The binder covers a surface of a phage tail protein made of strands and the loops beside them, where charged side chains lie among aromatic and aliphatic ones.

Target sequence: MYPDREVFPLDKITIYSADKSRSITLPRVRDIEVGAEEESKTVTMASGKTVKDILGYRTNITAVWDWIPADLVTELLNLLKTGAFLWVEYPAPDGSNAGFFSIEYPTLSVFCYHSGIPVWHDMTLSMTAQEVTIT

Starting binder sequence: NRNYYLYRPGGSRPPPPNMSEEYQDRVVELIFEEAATDDDEEYERLYEEIERTLDEAAEAAAQ

Folding the sequences together gives this model.
């Protein structure tokens, strides 16, 4: 089931502070992958047959930006310090989704310097959902 | 589960070596505008202009 394209304006991600008093909406991504990892338990029977018990699915998000101004990176890093799990709103095929995510420190490369301030490129954010979803 | 991708051809490109201050100023201004826009057509136009300006900067630096 595909959401209406009108609910996906510019593929932007919004991250909230732990108390949700502050937020940052990042620029349009170059690439975003929203997927899920299976949480399961596997048992091998005496016959050699493998049986899998699926506990649920944990959402993961990987996003990449071509270029991002330094002030936005600074704001993001300050926001990430507010907690171990933060509320994230992100685009998905069935509309905007949200949840609590553990967000890894971004990987960054310097594109150039402007008045002594770096312009960052290839910023990569990796996020893993706090909760497992049972479907 | 659900996967969603926004794909853009060409991938990431490094800055040209020895880019002049004039080209740096032009590229940075375009990058700031690209980051601020909410319009898909404006975003695509700015992206193409950034790429073109980087091509010009690389050519000029090779002189």

The binder has a short strand, a proline-rich loop and two helices. All structures and outcomes are computed predictions, with no laboratory measurement behind them. Each variant mutates the binder and is compared with the baseline, the best design so far.

## Variant 1

The mutations are Arg2→Asp, in the opening loop, and Asp25→Tyr, in helix 1. The predicted hold on the target is neither tighter nor looser. Neither the starting design nor this variant can be placed reliably on the target, so there are no contacts to interpret.

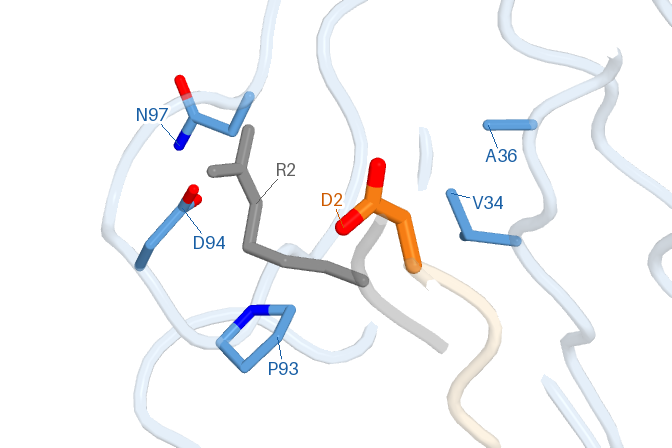
Arg2→Asp is shown with target Val34, Pro93 and Asp94, with the old side chain gray, the new one orange and target residues blue. Only one of the repeated predictions is pictured each time, with dashes for its possible hydrogen bonds; a bond that most other predictions lack is treated as absent in the text.

## Variant 2

With Pro15→Phe in the proline-rich loop and Phe32→Ile in helix 1, predicted binding comes out weaker than for the baseline. The binder's position remains uncertain, and contacts cannot account for the decline.

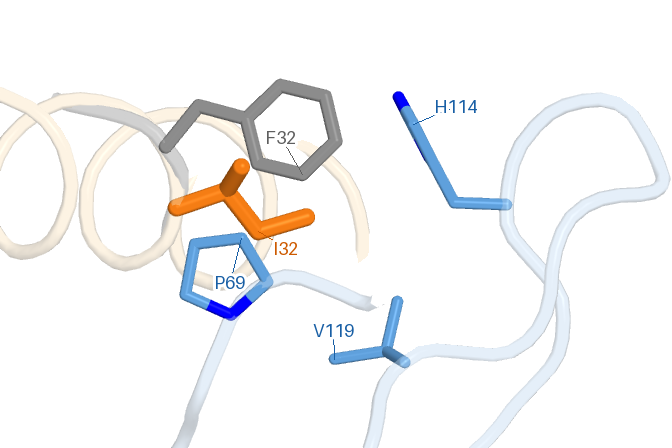
Phe32→Ile is shown with target Pro69, His114 and Val119.

## Variant 3

The prediction places Tyr7→Lys, in the strand, above the baseline. A credible binding mode now appears, with Lys7 lying against target Asp31. A flexible, positive side chain plausibly suits this acidic neighbor better than an aromatic ring does. The variant becomes the baseline.

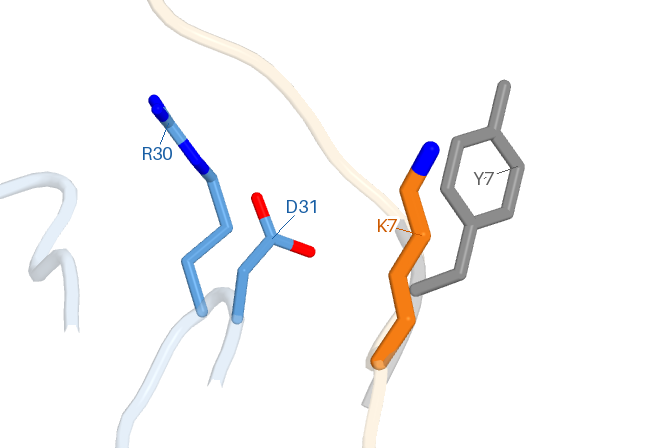
Tyr7→Lys is shown with target Arg30 and Asp31.

## Variant 4

After Pro15→Ala in the loop and Val27→Ala in helix 1, the binder is predicted to bind more tightly. Ala15 rests on target Phe111 as proline did, while position 27 gives up a faint contact with that ring. Binder Ser12 gains packing against target Asp66 and Trp67 and a hydrogen bond to His121, although binder Tyr47 loses its bond to target Asp66.

Smaller side chains may let the loop settle closer, but their separate effects are unknown. Both are carried forward.

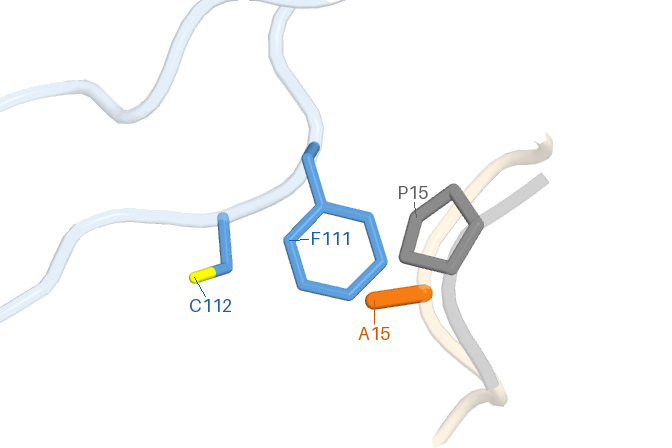
Pro15→Ala is shown with target Phe111 and Cys112.

## Variant 5

If Arg8→Val in the strand, Arg13→Val in the loop and Asp25→Lys in helix 1 were made, predicted binding would be severely compromised. In the baseline, Arg8 forms a salt bridge with target Asp11, hydrogen-bonds to the backbone of target Arg28 and Val29, and pairs backbone to backbone with Arg30. Binder Arg13 only grazes the surface, and Asp25 hydrogen-bonds to target His114.

The variant has no dependable binding mode. Loss of the well-connected Arg8 is a likely cause, though the three mutations cannot be separated.

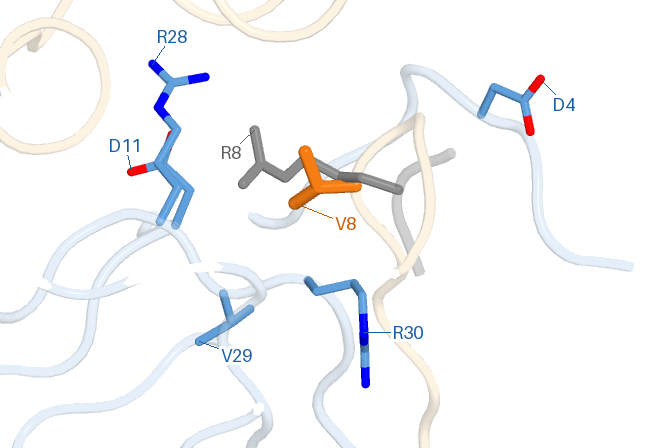
Arg8→Val is shown with target Asp11, Arg28, Val29 and Arg30.

## Variant 6

The mutations are Arg13→Glu, in the loop, and Val28→Leu, in helix 1. The modelled hold on the target is looser. Leu28 keeps valine's contacts with target His114 and Val119 and also reaches Phe111 and Cys112. Glu13 remains peripheral, while neighboring Ser12 stops packing against target Asp66 and His121. Either the charge reversal or the added bulk could be unsettling the loop.

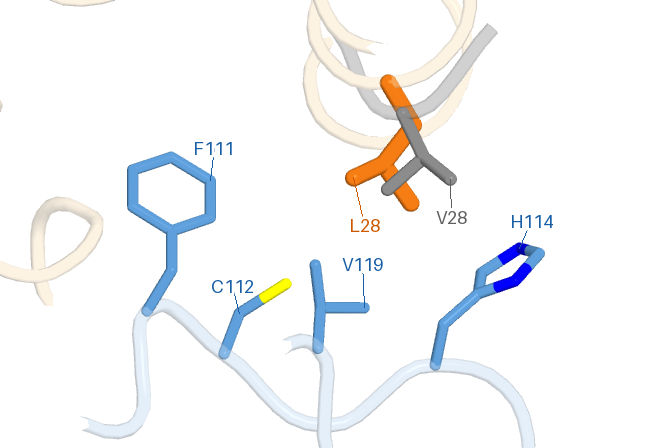
Val28→Leu is shown with target Phe111, Cys112, His114 and Val119.

## Variant 7

With Arg8→Ala and Val28→Met, computed binding comes out far weaker than for the baseline, and the binder again has no reliable placement. Alanine cannot replace arginine's salt bridge to target Asp11, and methionine puts a longer chain where valine fits against target His114 and Val119. Either may contribute, although this is the second large loss involving Arg8.

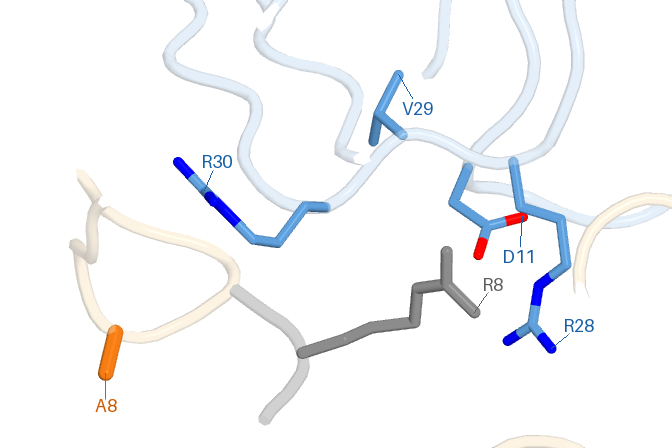
Arg8→Ala is shown with target Asp11, Arg28, Val29 and Arg30, with the variant laid onto the earlier design's pose.

## Variant 8

The prediction places Tyr4→Leu in the strand, together with Leu54→Ile in helix 2, above the baseline. Leu4 keeps the backbone pairing with target Val34 and the packing on Val34 and Pro93, but lacks tyrosine's contacts with Pro91 and Ala92. Ile54, like leucine, rests on target Phe111.

In helix 1, Ala27 now meets target Phe111 and Ile31 meets target Val119, while Gln24 loses its packing on target Cys112 and His114. The gain may reflect better seating of the helices on this hydrophobic patch. Both mutations enter the baseline.

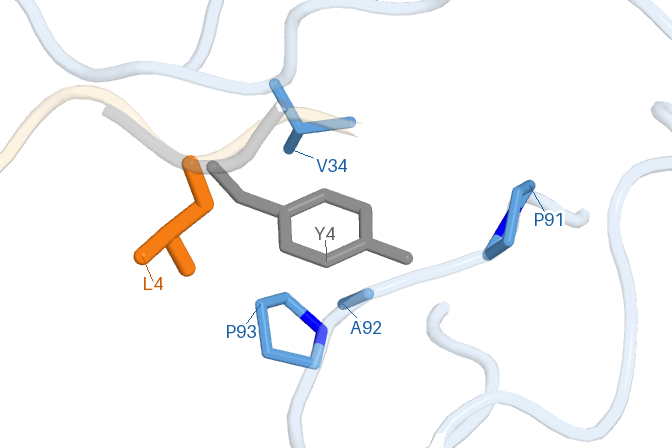
Tyr4→Leu is shown with target Val34, Pro91, Ala92 and Pro93.

## Variant 9

After Tyr43→Phe in helix 2, the binder is expected to bind about as before. The ring still lies against target Arg28, but the hydrogen bond to target Asp66 goes with the hydroxyl. Binder Pro9 and Tyr47 gain contacts with target Arg30. The hydroxyl appears dispensable, and the baseline is unchanged.

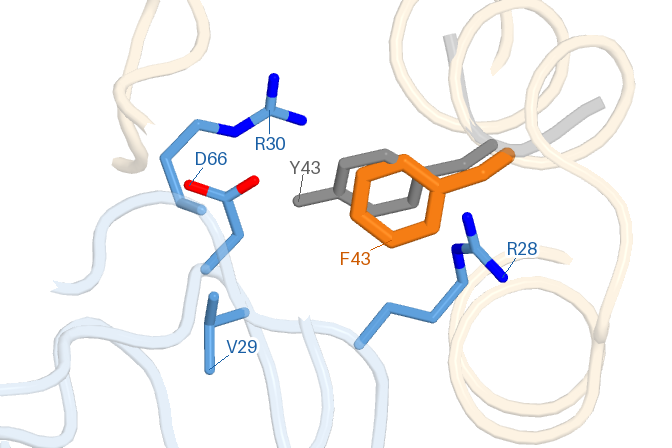
Tyr43→Phe is shown with target Arg28, Arg30 and Asp66.

## Variant 10

If Gly11→Gln in the loop and Ala27→Leu in helix 1 were made, modelled binding would be compromised. Gly11 brushes target Arg30, Asp66 and Trp67, whereas glutamine brushes only Arg30. Leu27 still contacts target Phe111, but the binder shifts.

Binder Pro16 and Gln24 gain contacts around target Phe111 to His114. Meanwhile, the strand loses Leu6's backbone pairing with target Ile32 and the salt bridges from Lys7 to target Asp31 and from Arg8 to target Asp11. Extra bulk at either site may pry the strand away.

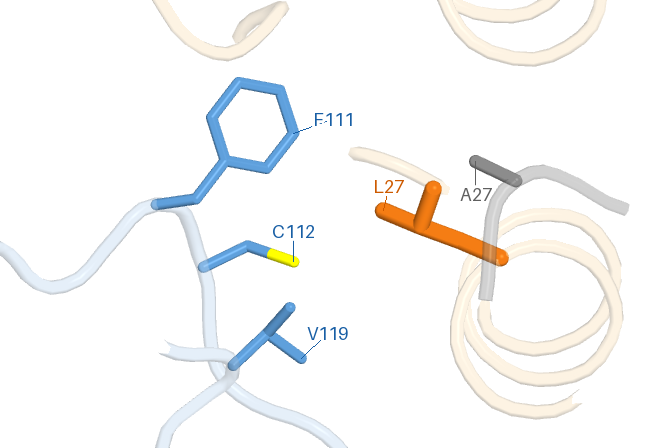
Ala27→Leu is shown with target Phe111, Cys112 and Val119.

## Variant 11

The mutations are Glu34→Gln, in helix 1, and Tyr43→Phe. The predicted hold is essentially the same. Glutamine removes a negative charge close to target Asp66 but makes only slight contact with target Trp67, on which glutamate packs. Phe43 again keeps target Arg28 and loses the bond to Asp66. Reduced repulsion and poorer packing may cancel, and neither mutation is kept.

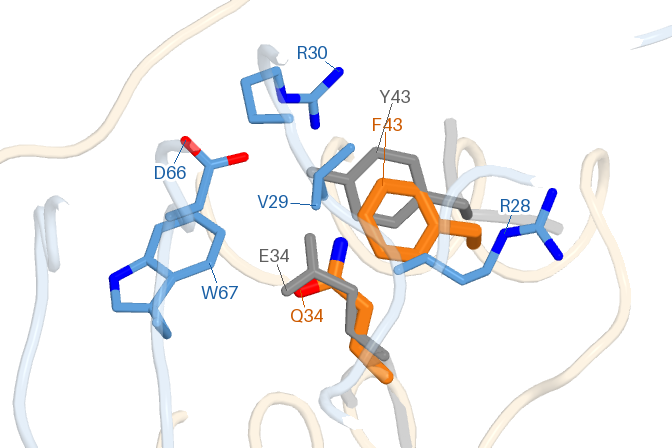
Tyr43→Phe and Glu34→Gln are shown with target Arg28, Asp66 and Trp67.

## Variant 12

With Arg8→Lys and, in helix 2, Glu51→Asp, predicted binding comes out weaker than for the baseline. Lysine preserves the salt bridge to target Asp11 but not the hydrogen bonds to the backbone of target Val29 and Arg30. Binder Lys7 also loses its salt bridge to target Asp31, and the shorter Asp51 no longer grazes target Trp67. Positive charge alone seems insufficient at position 8, though Asp51 may share responsibility.

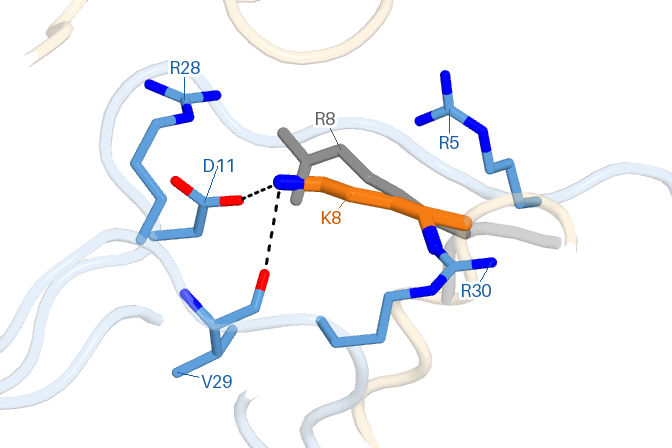
Arg8→Lys is shown with target Asp11, Arg28, Val29 and Arg30.

## Variant 13

The prediction places Arg8→Leu below the baseline. Leucine retains the backbone pairing with target Arg30 and packs against target Arg5 and Arg30, but loses the salt bridge to Asp11 and the hydrogen bond to Val29. This single mutation isolates position 8 and suggests that arginine's polar contacts outweigh the cost of lying near the like-charged target Arg28.

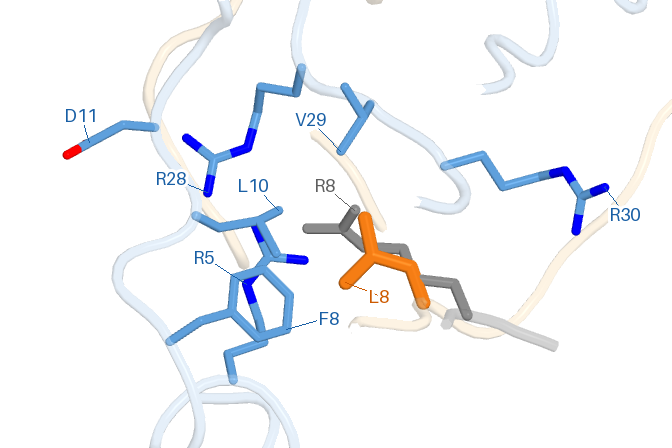
Arg8→Leu is shown with target Arg5, Asp11, Val29 and Arg30.

## Variant 14

After Leu4→Tyr, Gln24→Glu in helix 1 and Tyr43→Phe, the binder is predicted to bind more tightly. The restored Tyr4 regains target Pro91 and Ala92. Glu24 packs against target Cys112 and His114, where glutamine only skims Tyr113 and His114, although binder Asp25 loses its hydrogen bond to that histidine. Phe43 stays on target Arg28 without the bond to Asp66.

Since Phe43 alone makes little difference, the fuller packing at position 4 or 24 is the likelier source of the gain. All three are carried forward.

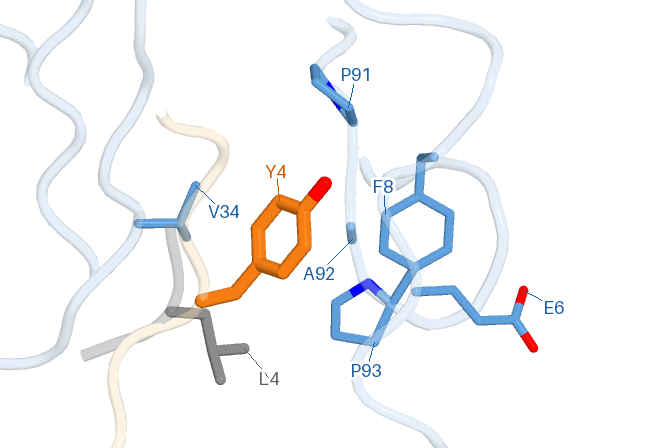
Leu4→Tyr is shown with target Val34, Pro91, Ala92 and Pro93.

## Variant 15

If Pro14→Tyr were made in the loop, computed binding would be greatly compromised. Proline lightly touches target Val110, Phe111 and His121, and tyrosine only the first two. Binder Arg13 gains a backbone hydrogen bond to target His121, but Ser12 loses its hydrogen bond to target Asp66 and its packing on Asp66 and Trp67. Proline probably matters by shaping the loop that positions Ser12.

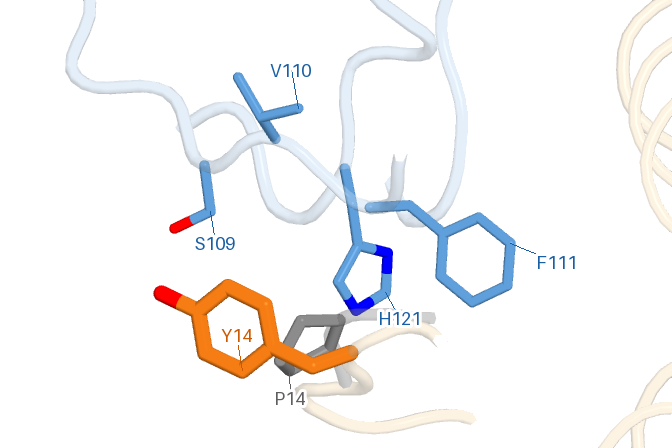
Pro14→Tyr is shown with target Val110, Phe111 and His121.

## Variant 16

The mutations are Arg8→Glu and Glu51→Tyr. The predicted hold on the target is much looser. Tyr51 packs on target Trp67, which glutamate only grazes, but Glu8 makes no stable contact. Binder Tyr4 also loses its backbone pairing with target Val34 and its packing on Val34 and Ala92. Repulsion between Glu8 and target Asp11 plausibly dislodges the strand, although an effect of Tyr51 cannot be excluded.

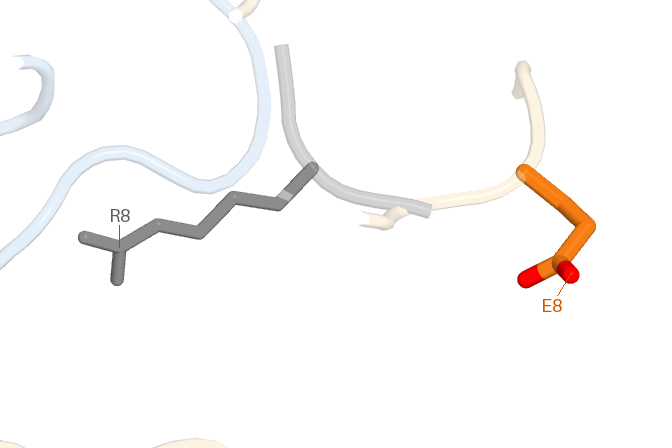
Arg8→Glu is shown with the old binder laid onto the new pose, with no target residue near enough to draw.

## Variant 17

With Ser12→Trp in the loop, modelled binding comes out far weaker than for the baseline. Serine hydrogen-bonds to target His121 and to the backbone of Asp66 and Asp122, and nestles against Asp66, Trp67 and His121. Tryptophan instead hydrogen-bonds to target Ser109 and lies against Ser109, His121 and Asp122. Binder Val28 and Ala35 lose their contacts with target Val119 and Pro69, respectively. The large ring apparently cannot fit serine's niche and disturbs helix 1 as well.

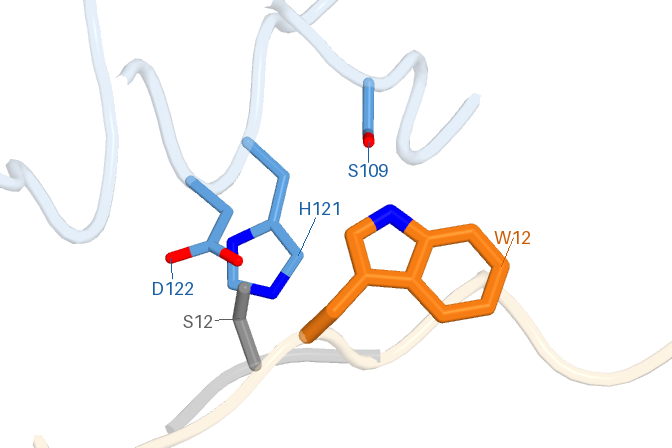
Ser12→Trp is shown with target Ser109, His121 and Asp122, with the old binder laid onto the new pose.

## The final design and what the target favors

Variant 14 is the best design overall, with a confidently modelled interface and far stronger predicted binding than the start. It carries Tyr7→Lys, Pro15→Ala, Gln24→Glu, Val27→Ala, Tyr43→Phe and Leu54→Ile.

Final binder sequence: NRNYYLKRPGGSRPAPPNMSEEYEDRAVELIFEEAATDDDEEFERLYEEIERTIDEAAEAAAQ

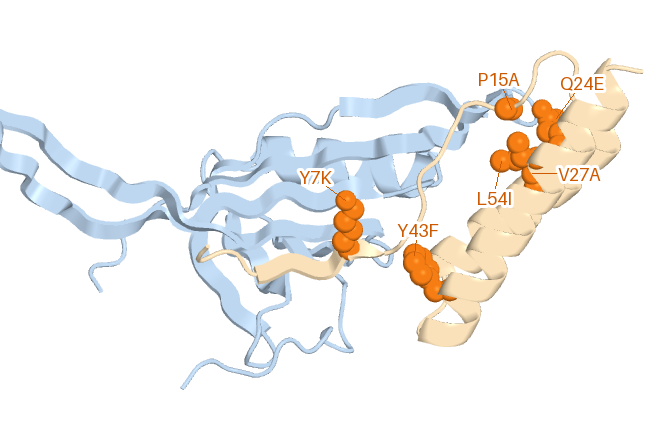
The final complex is shown with the target pale blue, the binder pale orange and the side chains that differ from the start as orange spheres.

The predictions favor a binder strand that pairs through positions 4, 6 and 8 with target Val34, Ile32 and Arg30. They favor lysine at position 7 beside target Asp31, and arginine at 8, reaching target Asp11. Tyrosine at 4 covers target Pro91 to Pro93, though its advantage over leucine is not isolated. In the loop, they favor a small hydrogen-bonding serine at 12 and proline at 14.

Compact hydrophobic side chains at binder positions 15, 27, 28, 31 and 54 cover the patch around target Phe111 and Val119, with Glu24 alongside at target His114. Binder Tyr47 and Ile50 rest on target Trp67, and Asp38 and Asp40 form salt bridges with target Lys12 and Arg28, although these four are never varied. Either tyrosine or phenylalanine serves at 43.

The predictions argue against replacing Arg8, since every variant that does so fares worse, and against large aromatic residues at 12 or 14. Enlarging positions 11, 27 or 28 also looks unfavorable, though that evidence comes only from combined mutations.